The target is a phage RecA-dependent nuclease from Burkholderiales, possibly a single domain of it.

Target sequence: MTRAESAYLGKVARLGCACCQLLGVGEEDTPVEIHHIREGQGMAQRAPHWLAVPLCVPCHRGDRGVHGDRSILRQLKCTELELLSWVISRTQS

Starting antibody Fv, numbered sequentially along each chain: VH: EVQLVQSGAEVKKPGESLKISCKGSGYEDEIDLIGWVRQMPGEGLEWLGIIDNHTAKKKYSPSFQGQVTISVDKSINTAYLHWSSLKASDTAMYFCARVEVEVLGGFTPTRTFGPWGQGTLVTVSS VL: EIQMTQSPSTLSASVGDRVTITCRASQSIGNLAAWYQQKPGKAPKLLIYKTDILESGVPSRFSASGSGTEFTLTISGLQPDDFATYYCQQDLDGRIAFGQGTKVEIK

Predicted structure:
């Protein structure tokens, strides 16, 4: 992992949980995990660290999270790529 | 169709506690976010806060932080608005509403209110 | 916090009139989240969201537009059912605010 990739992931983590912020709930300092998006990527994709979305534990690995039954995405009516788009928009300021 | 049914009107005295309810029915697994809105007599709408029924995570309007408590009981699909000590200035109509999130490609999401409960009139007088 | 100011506060009109209600934001916003209609003793009803999109079931005589700090709701050919109070609503990153309302009365 390069220094640029590590710095970017730090910036992403400081955003807080993408799903909670889109819902309009929760606290900005809630601890997050980094979810790496694999949708639309093959094994030859080169930039896994750039396709990163910050999620709190419930939204990441909880029963309703992206690694659970994914009902958090149904609730938001959005895709993982739309979560990524939100992250990019918030990190490009 | 999603329906929100609120508890009945309340007449209380200053200093008393009160908890009013907002019960969801119909598409119960789709009642995800509940917002509370106050309307003082003859006045406009004021946002109080939003709560996620699934996680109990919430956000208050800065104007109301510390004045009321918003909570949920997921097992009965019910949201609550709670005062530990009512004041005469709490006299108002209180609405709950389902909150819809519109995510526009992950940019500038918006939250709108509807469908709404029928309202709960709270009267606080000595 | 973003303040939303509606004008006029009260508007007298007759059936068949074209009426326009203005909502002004205290700073530039991208979209106006919603317009609501409220009749006395009833809950508000969503009319329009995302500045200019009609909610399902709302009559086509309702329309809206705007950008930046100025947004309008227009009723073309006012009907008896349209005498009500109208509220705009913004939502900028979870900062939700309503306008103070515009009451549309029978002349």
């Amino acid at each position: 992992m390069t220094r640029a990739e590590s710095a970017y992931l730090g910036k992403v983590a400081r955003l807080g949980c993408a799903c909670c912020q889109l819902l309009g709930v929760g606290e900005e300092d809630t601890p997050v995990e980094i979810h790496h998006i694999r949708e639309g990527q093959g094994m030859a994709q080169r930039a896994p660290h750039w396709l990163a979305v910050p999620l709190c534990v419930p939204c990441h690995r909880g029963d309703r999270g992206v690694h659970g039954d994914r009902s958090i995405l149904r609730q938001l009516k959005c895709t993982e790529l739309e979560l990524l788009s939100w992250v990019i928009s918030r990190t490009q300021s | 169709e999603v329906q929100l049914v609120q508890s009945g009107a309340e007449v209380k005295k200053p200093g008393e506690s009160l908890k009013i309810s907002c019960k969801g029915s119909g598409y119960e697994d789709e009642i995800d976010l509940i917002g509370w809105v106050r309307q003082m007599p003859g006045e406009g709408l004021e946002w109080l806060g939003i709560i996620d029924n699934h996680t109990a995570k919430k956000k208050y309007s800065p104007s109301f932080q510390g004045q009321v408590t918003i909570s949920v009981d997921k097992s009965i699909n019910t949201a609550y608005l709670h005062w530990s000590s009512l004041k005469a200035s709490d006299t108002a109509m209180y609405f709950c509403a389902r909150v819809e999130v519109e995510v526009l490609g992950g940019f500038t999401p918006t939250r709108t209110f509807g469908p709404w409960g029928q309202g709960t009139l709270v009267t606080v007088s000595s | 916090e973003i303040q939303m100011t509606q004008s006029p506060s009260t508007l007298s009109a007759s059936v068949g009139d074209r009426v326009t209600i203005t909502c002004r934001a205290s700073q530039s916003i991208g979209n106006l989240a919603a317009w609501y209609q409220q009749k006395p003793g009833k809950a508000p009803k969503l009319l329009i969201y995302k500045t200019d999109i009609l909610e399902s079931g709302v009559p086509s005589r309702f329309s809206a537009s705007g950008s930046g700090t100025e947004f309008t709701l227009t009723i073309s050919g006012l009907q008896p059912d349209d005498f009500a109070t109208y509220y705009c609503q913004q939502d900028l990153d979870g900062r939700i605010a309503f306008g103070q309302g515009t009451k549309v009365e029978i002349k």

All structures and binding effects described here are computed, not measured.

## Design 1: heavy V101W

Heavy Val101, in CDR-H3, rests against target Leu23. What happens when V101W puts a much larger hydrophobic group there?

Result: Computed binding goes down sharply, and the parent sequence stays. Trp101 reaches target Leu76 as well as Leu23, but heavy Glu100 loses its salt bridge to target Lys77, and heavy Arg111 leaves target Gly24. The bulky ring probably displaces its neighbors.

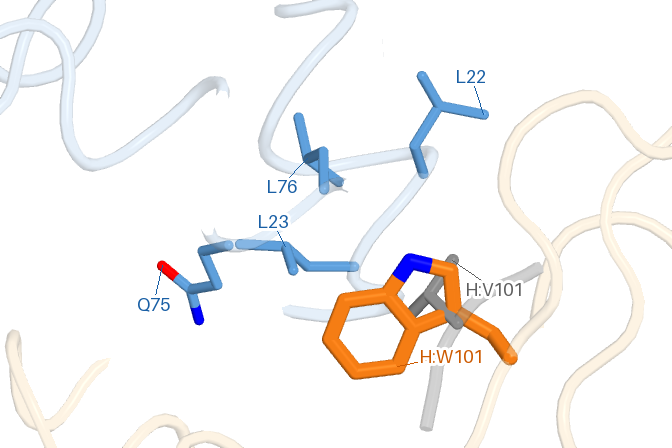
Heavy V101W near target Leu23 and Leu76, with the old side chain gray, the new one orange and target residues blue. The close-ups each come from a single predicted structure, whose polar contacts are dashed; only those that persist from model to model count as bonds in the text.

## Design 2: heavy K57W and K58W

In CDR-H2, heavy Lys57 lies against target Cys20, Val25 and Gly26, while heavy Lys58 forms a backbone hydrogen bond with that glycine. How do tryptophans fare at both positions?

Result: The pair is predicted to bind worse and is dropped. Those contacts survive and Trp57 adds target Thr30. Elsewhere some contacts form, but heavy Val103 leaves target Cys78 and light Asp93 loses its salt bridge to target Arg90. The large rings may disturb the overall fit, though neither can be blamed individually.

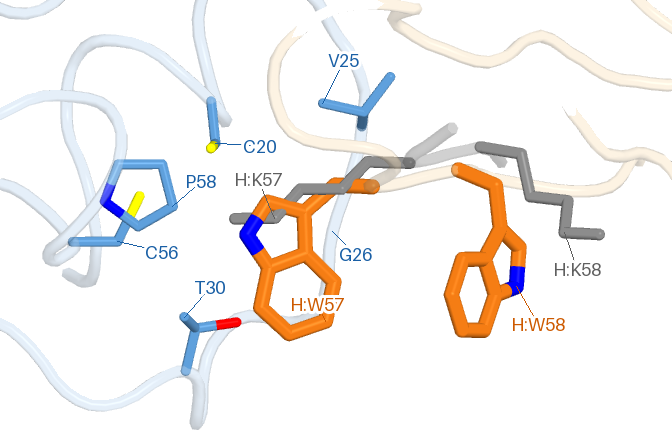
Heavy K57W and K58W beside target Cys20, Val25, Gly26 and Thr30.

## Design 3: heavy D29N

Heavy Asp29, in CDR-H1, has no lasting contact with the target. Does removing its charge with D29N matter?

Result: Computed binding is essentially unchanged, so Asp29 remains. Asn29 also stays clear of the target, which probably explains the indifference.

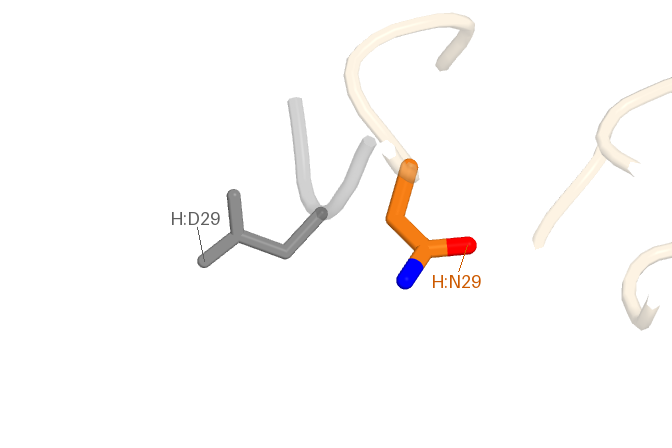
Heavy D29N, with no target residue near enough to be drawn.

## Design 4: heavy K57G

K57G removes the heavy-chain side chain that lies against target Cys20, Val25 and Gly26. What does that do?

Result: Predicted affinity holds level, and the parent sequence is retained. Gly57 only grazes target Val25, but heavy Ile50 now meets that valine, and heavy Lys59 takes over from heavy Lys58 in hydrogen bonding to the target Gly26 backbone. The lysine at 57 seems dispensable, perhaps because its neighbors compensate.

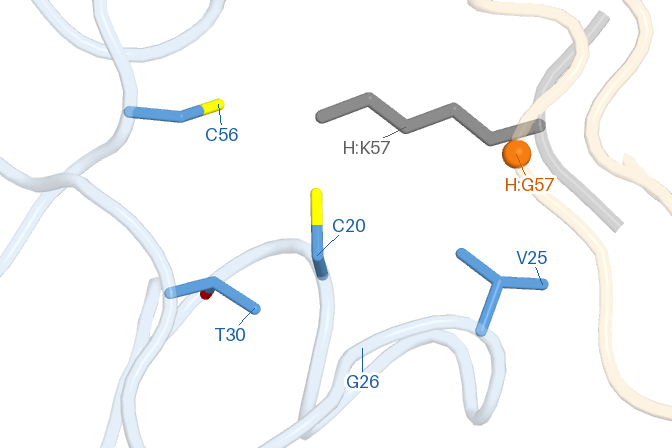
Heavy K57G near target Cys20, Val25 and Gly26.

## Design 5: heavy E100D and G106V

Heavy Glu100 forms a salt bridge with target Lys77, and heavy Gly106 skims target Glu82, Ser85 and Trp86. What follows from shortening the acid and replacing the glycine with valine?

Result: The design is predicted to bind about as well as before, and neither replacement is kept. Asp100 preserves the salt bridge. Val106 settles against target Ser85 while heavy Phe107 loses that contact, so one partner may simply substitute for another.

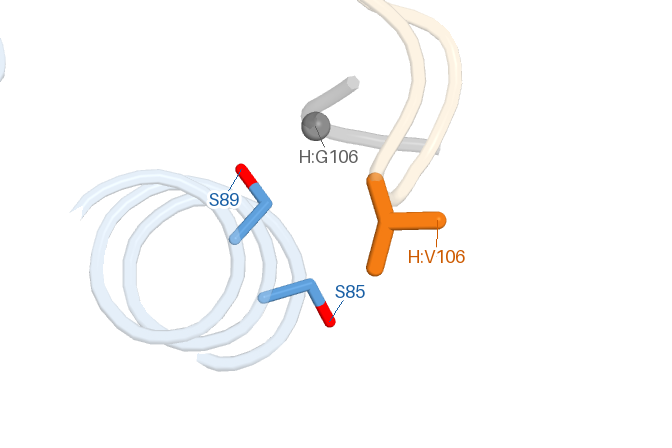
Heavy G106V near target Ser85 and Ser89, with the old binder overlaid on the new pose.

## Design 6: heavy G106M

Heavy Gly106 lies just within reach of target Glu82, Ser85 and Trp86. How does a long, flexible methionine do there?

Result: Computed binding hardly moves, and the glycine stays. Met106 leans on target Ser85, but a greasy side chain against a small polar one probably offers little.

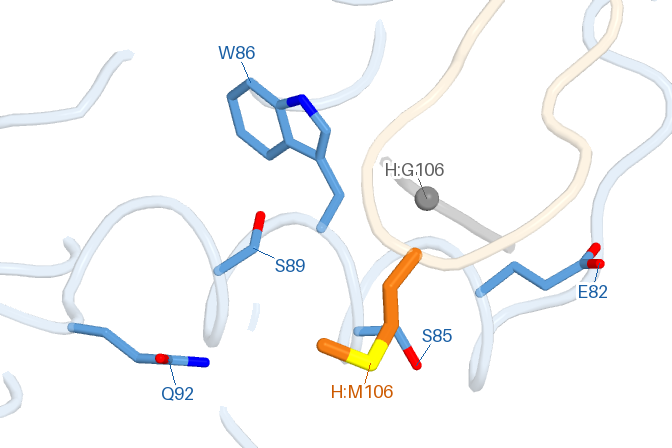
Heavy G106M beside target Glu82, Ser85 and Trp86.

## Design 7: heavy D52L

Heavy Asp52, in CDR-H2, touches target Val25 and hydrogen bonds to target Gln75. What comes of D52L, which exchanges the acid for a hydrocarbon side chain?

Result: This replacement is expected to enhance affinity, and it enters the parent sequence. Leu52 gives up the hydrogen bond and nestles against target Leu23 and Val25. The antibody also repositions, bringing heavy Ile31 onto target Arg64, Ser71 and Ile72. In exchange, heavy Asp32 leaves target Gln75, heavy Val103 leaves target Cys78, and heavy Lys58 loses its backbone bond to target Gly26.

Burying a charge beside nonpolar residues is costly, so leucine plausibly suits this patch better. The new orientation may contribute too.

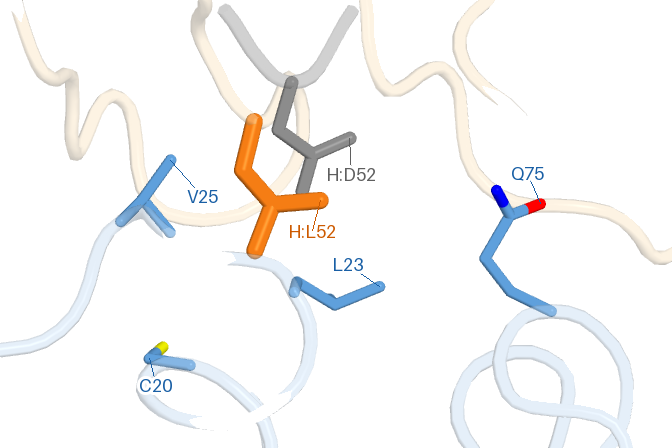
Heavy D52L among target Leu23, Val25 and Gln75.

## Design 8: heavy L33I and K57F

Heavy Leu33 contacts target Leu23, and heavy Lys57 now contacts target Cys20 and Val25. What if the leucine becomes its isomer and the lysine becomes aromatic?

Result: Computed binding goes down steeply, and both replacements are discarded. Ile33 and Phe57 keep the same partners, and heavy Lys59 and Val103 even gain contacts, so the contacts do not explain the drop. Isoleucine's different branching or the rigid ring could be responsible.

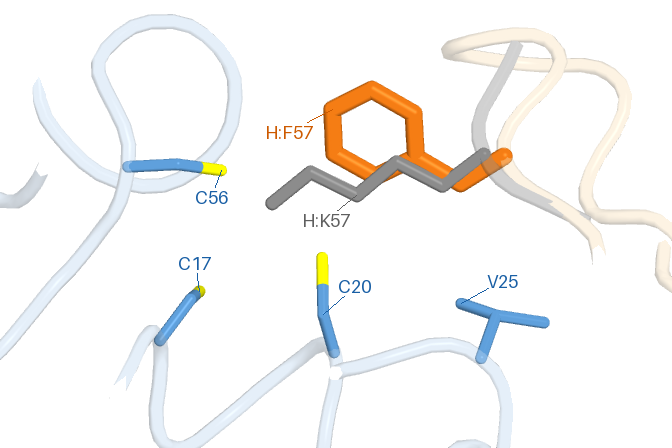
Heavy K57F near target Cys17, Cys20, Val25 and Cys56.

## Design 9: heavy I31D and L104S

Heavy Ile31 sits among target Arg64, Ser71, Ile72 and Gln75, whereas heavy Leu104 has no consistent partner. How does making both polar affect the design?

Result: The pair is expected to reduce affinity, so the parent sequence stands. Asp31 still touches target Arg64 and makes a backbone hydrogen bond to Gln75, but no longer covers Ser71 or Ile72. Ser104 just brushes target Glu82. CDR-H3 gains contacts with target Leu76 and Cys78, while heavy His54 and Thr55 leave target Pro58. Losing the isoleucine's nonpolar surface is a plausible cause, although it is not tested alone.

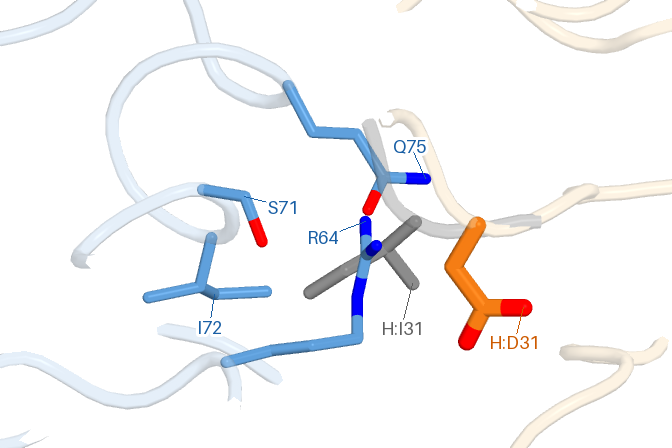
Heavy I31D among target Arg64, Ser71, Ile72 and Gln75.

## Design 10: heavy E30P

Heavy Glu30 makes only glancing contact with target Ser71 and Gln75. Does a backbone-stiffening proline change anything?

Result: Predicted affinity stays much the same, and the replacement is set aside. Pro30 rests on target Arg64, while heavy Glu102 loses a salt bridge to target Lys77. These changes may cancel, or both may be minor.

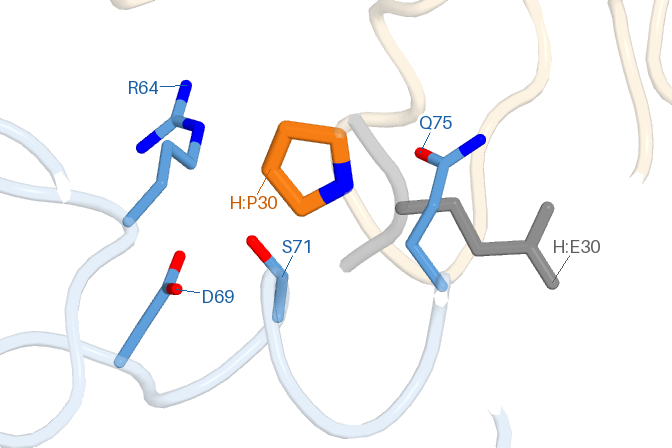
Heavy E30P near target Arg64, Ser71 and Gln75.

## Design 11: heavy I50V and L52V

Heavy Ile50 covers target Gly24 and Val25, and heavy Leu52 covers target Leu23 and Val25. What happens when both shrink to valine?

Result: Computed binding neither rises nor falls appreciably, and the larger residues remain. Both valines reach their partners only lightly. Heavy His54 gains target Cys59, while CDR-H3 loses contacts with target Lys77 and Trp86. This suggests that being nonpolar matters more at heavy position 52 than fitting tightly.

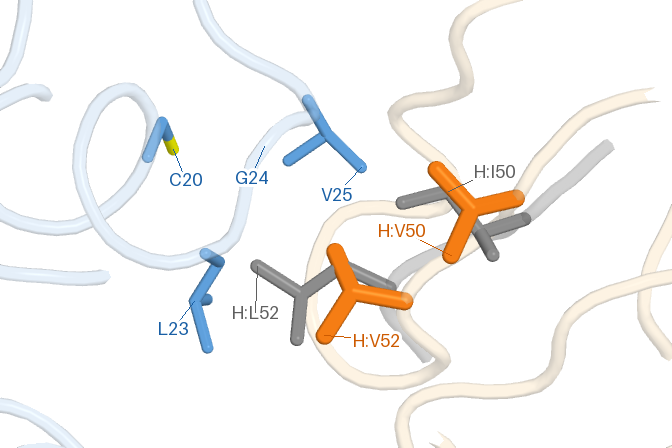
Heavy I50V and L52V facing target Leu23, Gly24 and Val25.

## Design 12: heavy H54Y and light G94E

Heavy His54 lies against target Pro58 and Arg64, while light Gly94, in CDR-L3, makes no regular contact. What do tyrosine and glutamate, respectively, bring?

Result: Computed binding goes up, and both replacements join the parent sequence. Tyr54 keeps the histidine's contacts and adds hydrogen bonds to the backbone of target Pro58, Asp63 and Arg64. Light Glu94 remains away from the target. Heavy Glu102 loses its salt bridge to target Lys77, and heavy Phe107 leaves target Trp86.

Tyrosine offers both a broad ring and a hydroxyl that can reach exposed backbone. That makes it the likelier contributor, but no design separates the two replacements.

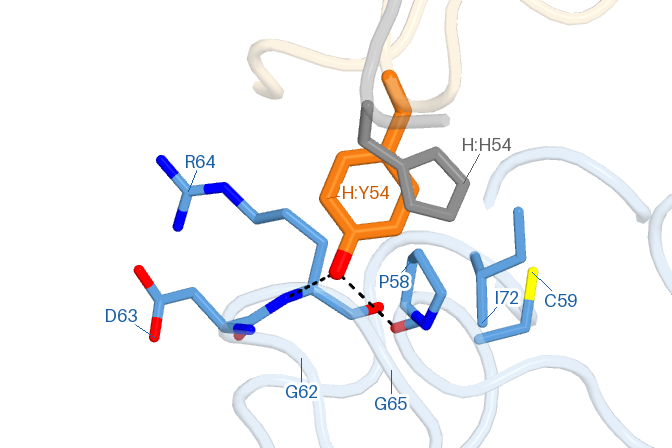
Heavy H54Y beside target Pro58, Asp63 and Arg64.

## Design 13: heavy K57R

Heavy Lys57 still lies along target Cys20 and Val25. Does arginine, with the same charge and a broader tip, behave differently?

Result: No real change in affinity is predicted, so lysine stays. Arg57 retains both contacts and adds target Cys56, apparently to little effect.

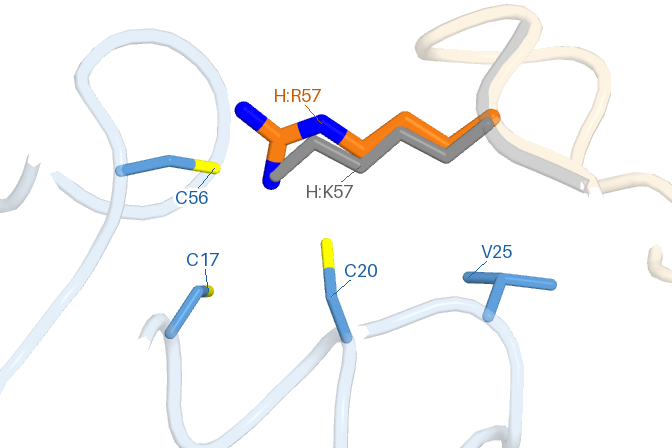
Heavy K57R near target Cys20, Val25 and Cys56.

## Design 14: heavy E30P

In the current parent sequence, heavy Glu30 touches target Arg64 and forms a salt bridge with it. How does proline fare in this setting?

Result: Computed binding is again level, and Glu30 is retained. Pro30 touches the arginine but cannot pair with its charge. The salt bridge seems to be worth little, as is common for charge pairs exposed to water.

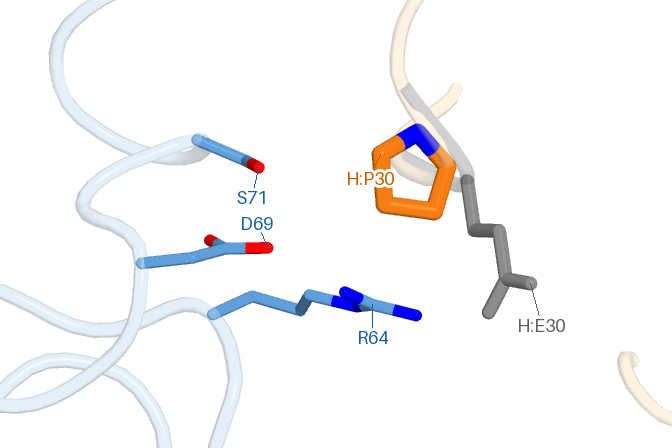
Heavy E30P near target Arg64, Asp69 and Ser71.

## Design 15: heavy K57R and T112W

Heavy Lys57 contacts target Cys20 and Val25, and heavy Thr112, in CDR-H3, has no stable partner. What does combining K57R with T112W achieve?

Result: The combination is predicted to bind like the parent sequence and is not adopted. Arg57 keeps the lysine's partners, and heavy Phe107 regains target Trp86. Trp112 merely brushes target Lys77, probably burying too little surface to matter.

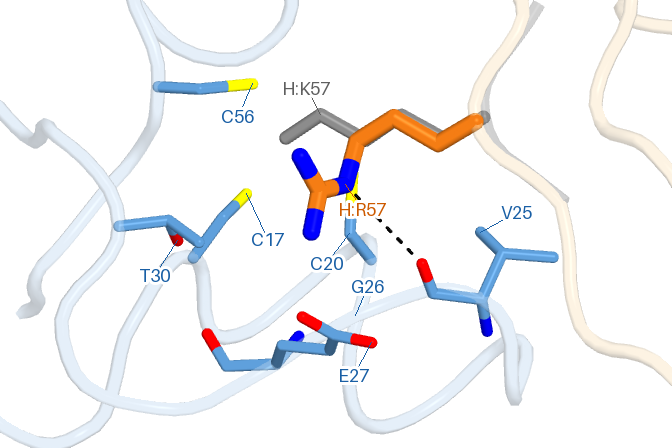
Heavy K57R beside target Cys20, Val25 and Cys56.

## Design 16: heavy K58F

Heavy Lys58 now only skirts target Val25. What does an aromatic ring do in its place?

Result: Expected affinity is about the same, and the parent sequence stays. Phe58 makes the same faint contact, suggesting that this side chain lies mostly outside the interface.

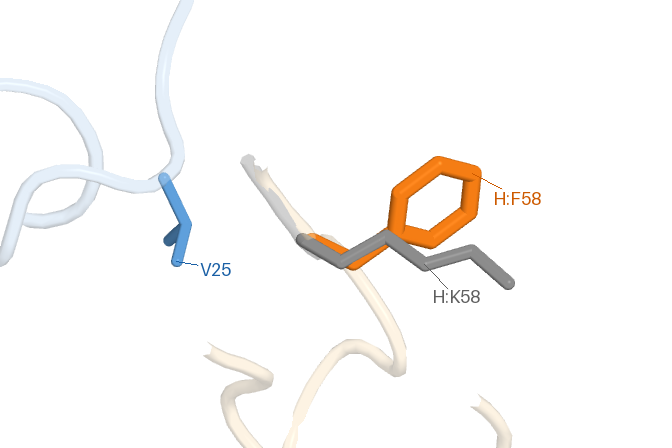
Heavy K58F near target Val25.

## Design 17: heavy G106H and P109T

Heavy Gly106 now forms a backbone hydrogen bond with target Trp86, and heavy Pro109 sits against target Leu22. How does CDR-H3 respond to histidine and threonine at these positions?

Result: Computed binding shows no clear change, and neither replacement is kept. His106 loses steady contact and Thr109 only grazes target Leu22, while heavy Phe107 returns to target Trp86. The loop seems able to trade one modest contact for another.

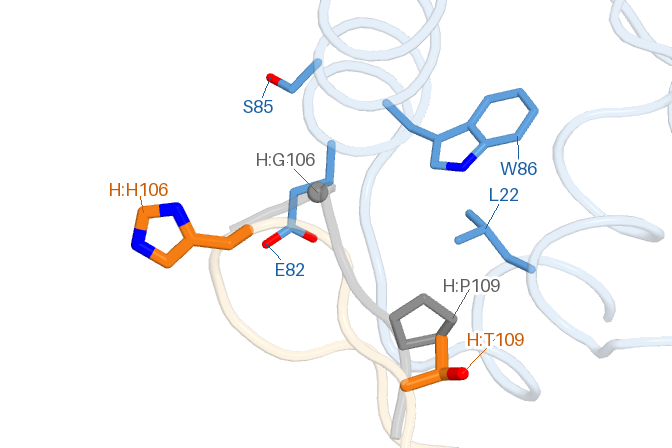
Heavy G106H and P109T near target Leu22, Ser85 and Trp86.

## What the predictions favor

The best design is Design 12, which carries heavy D52L, heavy H54Y and light G94E. It is predicted to bind better than the starting antibody, with a confidently modelled interface.

Final sequence: VH: EVQLVQSGAEVKKPGESLKISCKGSGYEDEIDLIGWVRQMPGEGLEWLGIILNYTAKKKYSPSFQGQVTISVDKSINTAYLHWSSLKASDTAMYFCARVEVEVLGGFTPTRTFGPWGQGTLVTVSS VL: EIQMTQSPSTLSASVGDRVTITCRASQSIGNLAAWYQQKPGKAPKLLIYKTDILESGVPSRFSASGSGTEFTLTISGLQPDDFATYYCQQDLDERIAFGQGTKVEIK

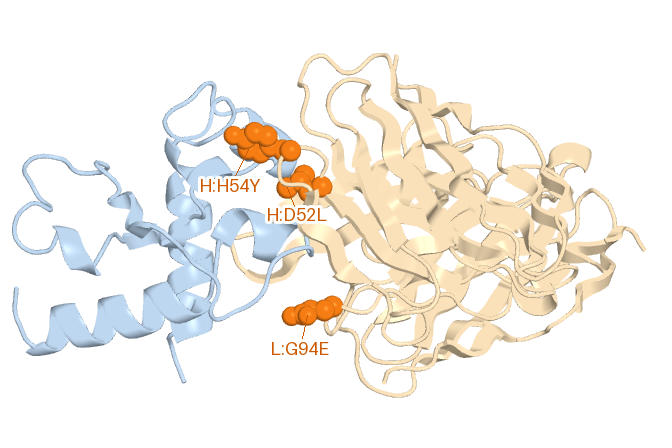
The whole final complex, with the target pale blue, the antibody pale orange and side chains that differ from the start as orange spheres.

The heavy chain carries the modelled interface. The predictions favor nonpolar side chains over the target's Leu22, Leu23 and Val25, supplied by heavy Leu33, Ile50, Leu52, Val101 and Val103. Heavy position 52 does better with leucine than aspartate and also tolerates valine. Around target Pro58, Arg64 and Ile72, the favored arrangement is a nonpolar heavy Ile31 and a heavy Tyr54 that hydrogen bonds to the backbone, though the evidence for each comes from paired replacements.

Heavy Glu100 pairs with target Lys77, and aspartate can do the same. Heavy positions 29, 30 and 106 accept the alternatives tried without predicted gain, as does 57 with glycine or arginine.

The clearest thing to avoid is tryptophan at heavy 101. The predictions also disfavor the heavy-chain pairs K57W with K58W, L33I with K57F, and I31D with L104S, making aromatics at 57 and an acid at 31 suspect. Added contacts alone do not reliably raise computed binding, which appears to depend more on matching the local chemistry without disturbing the neighbors.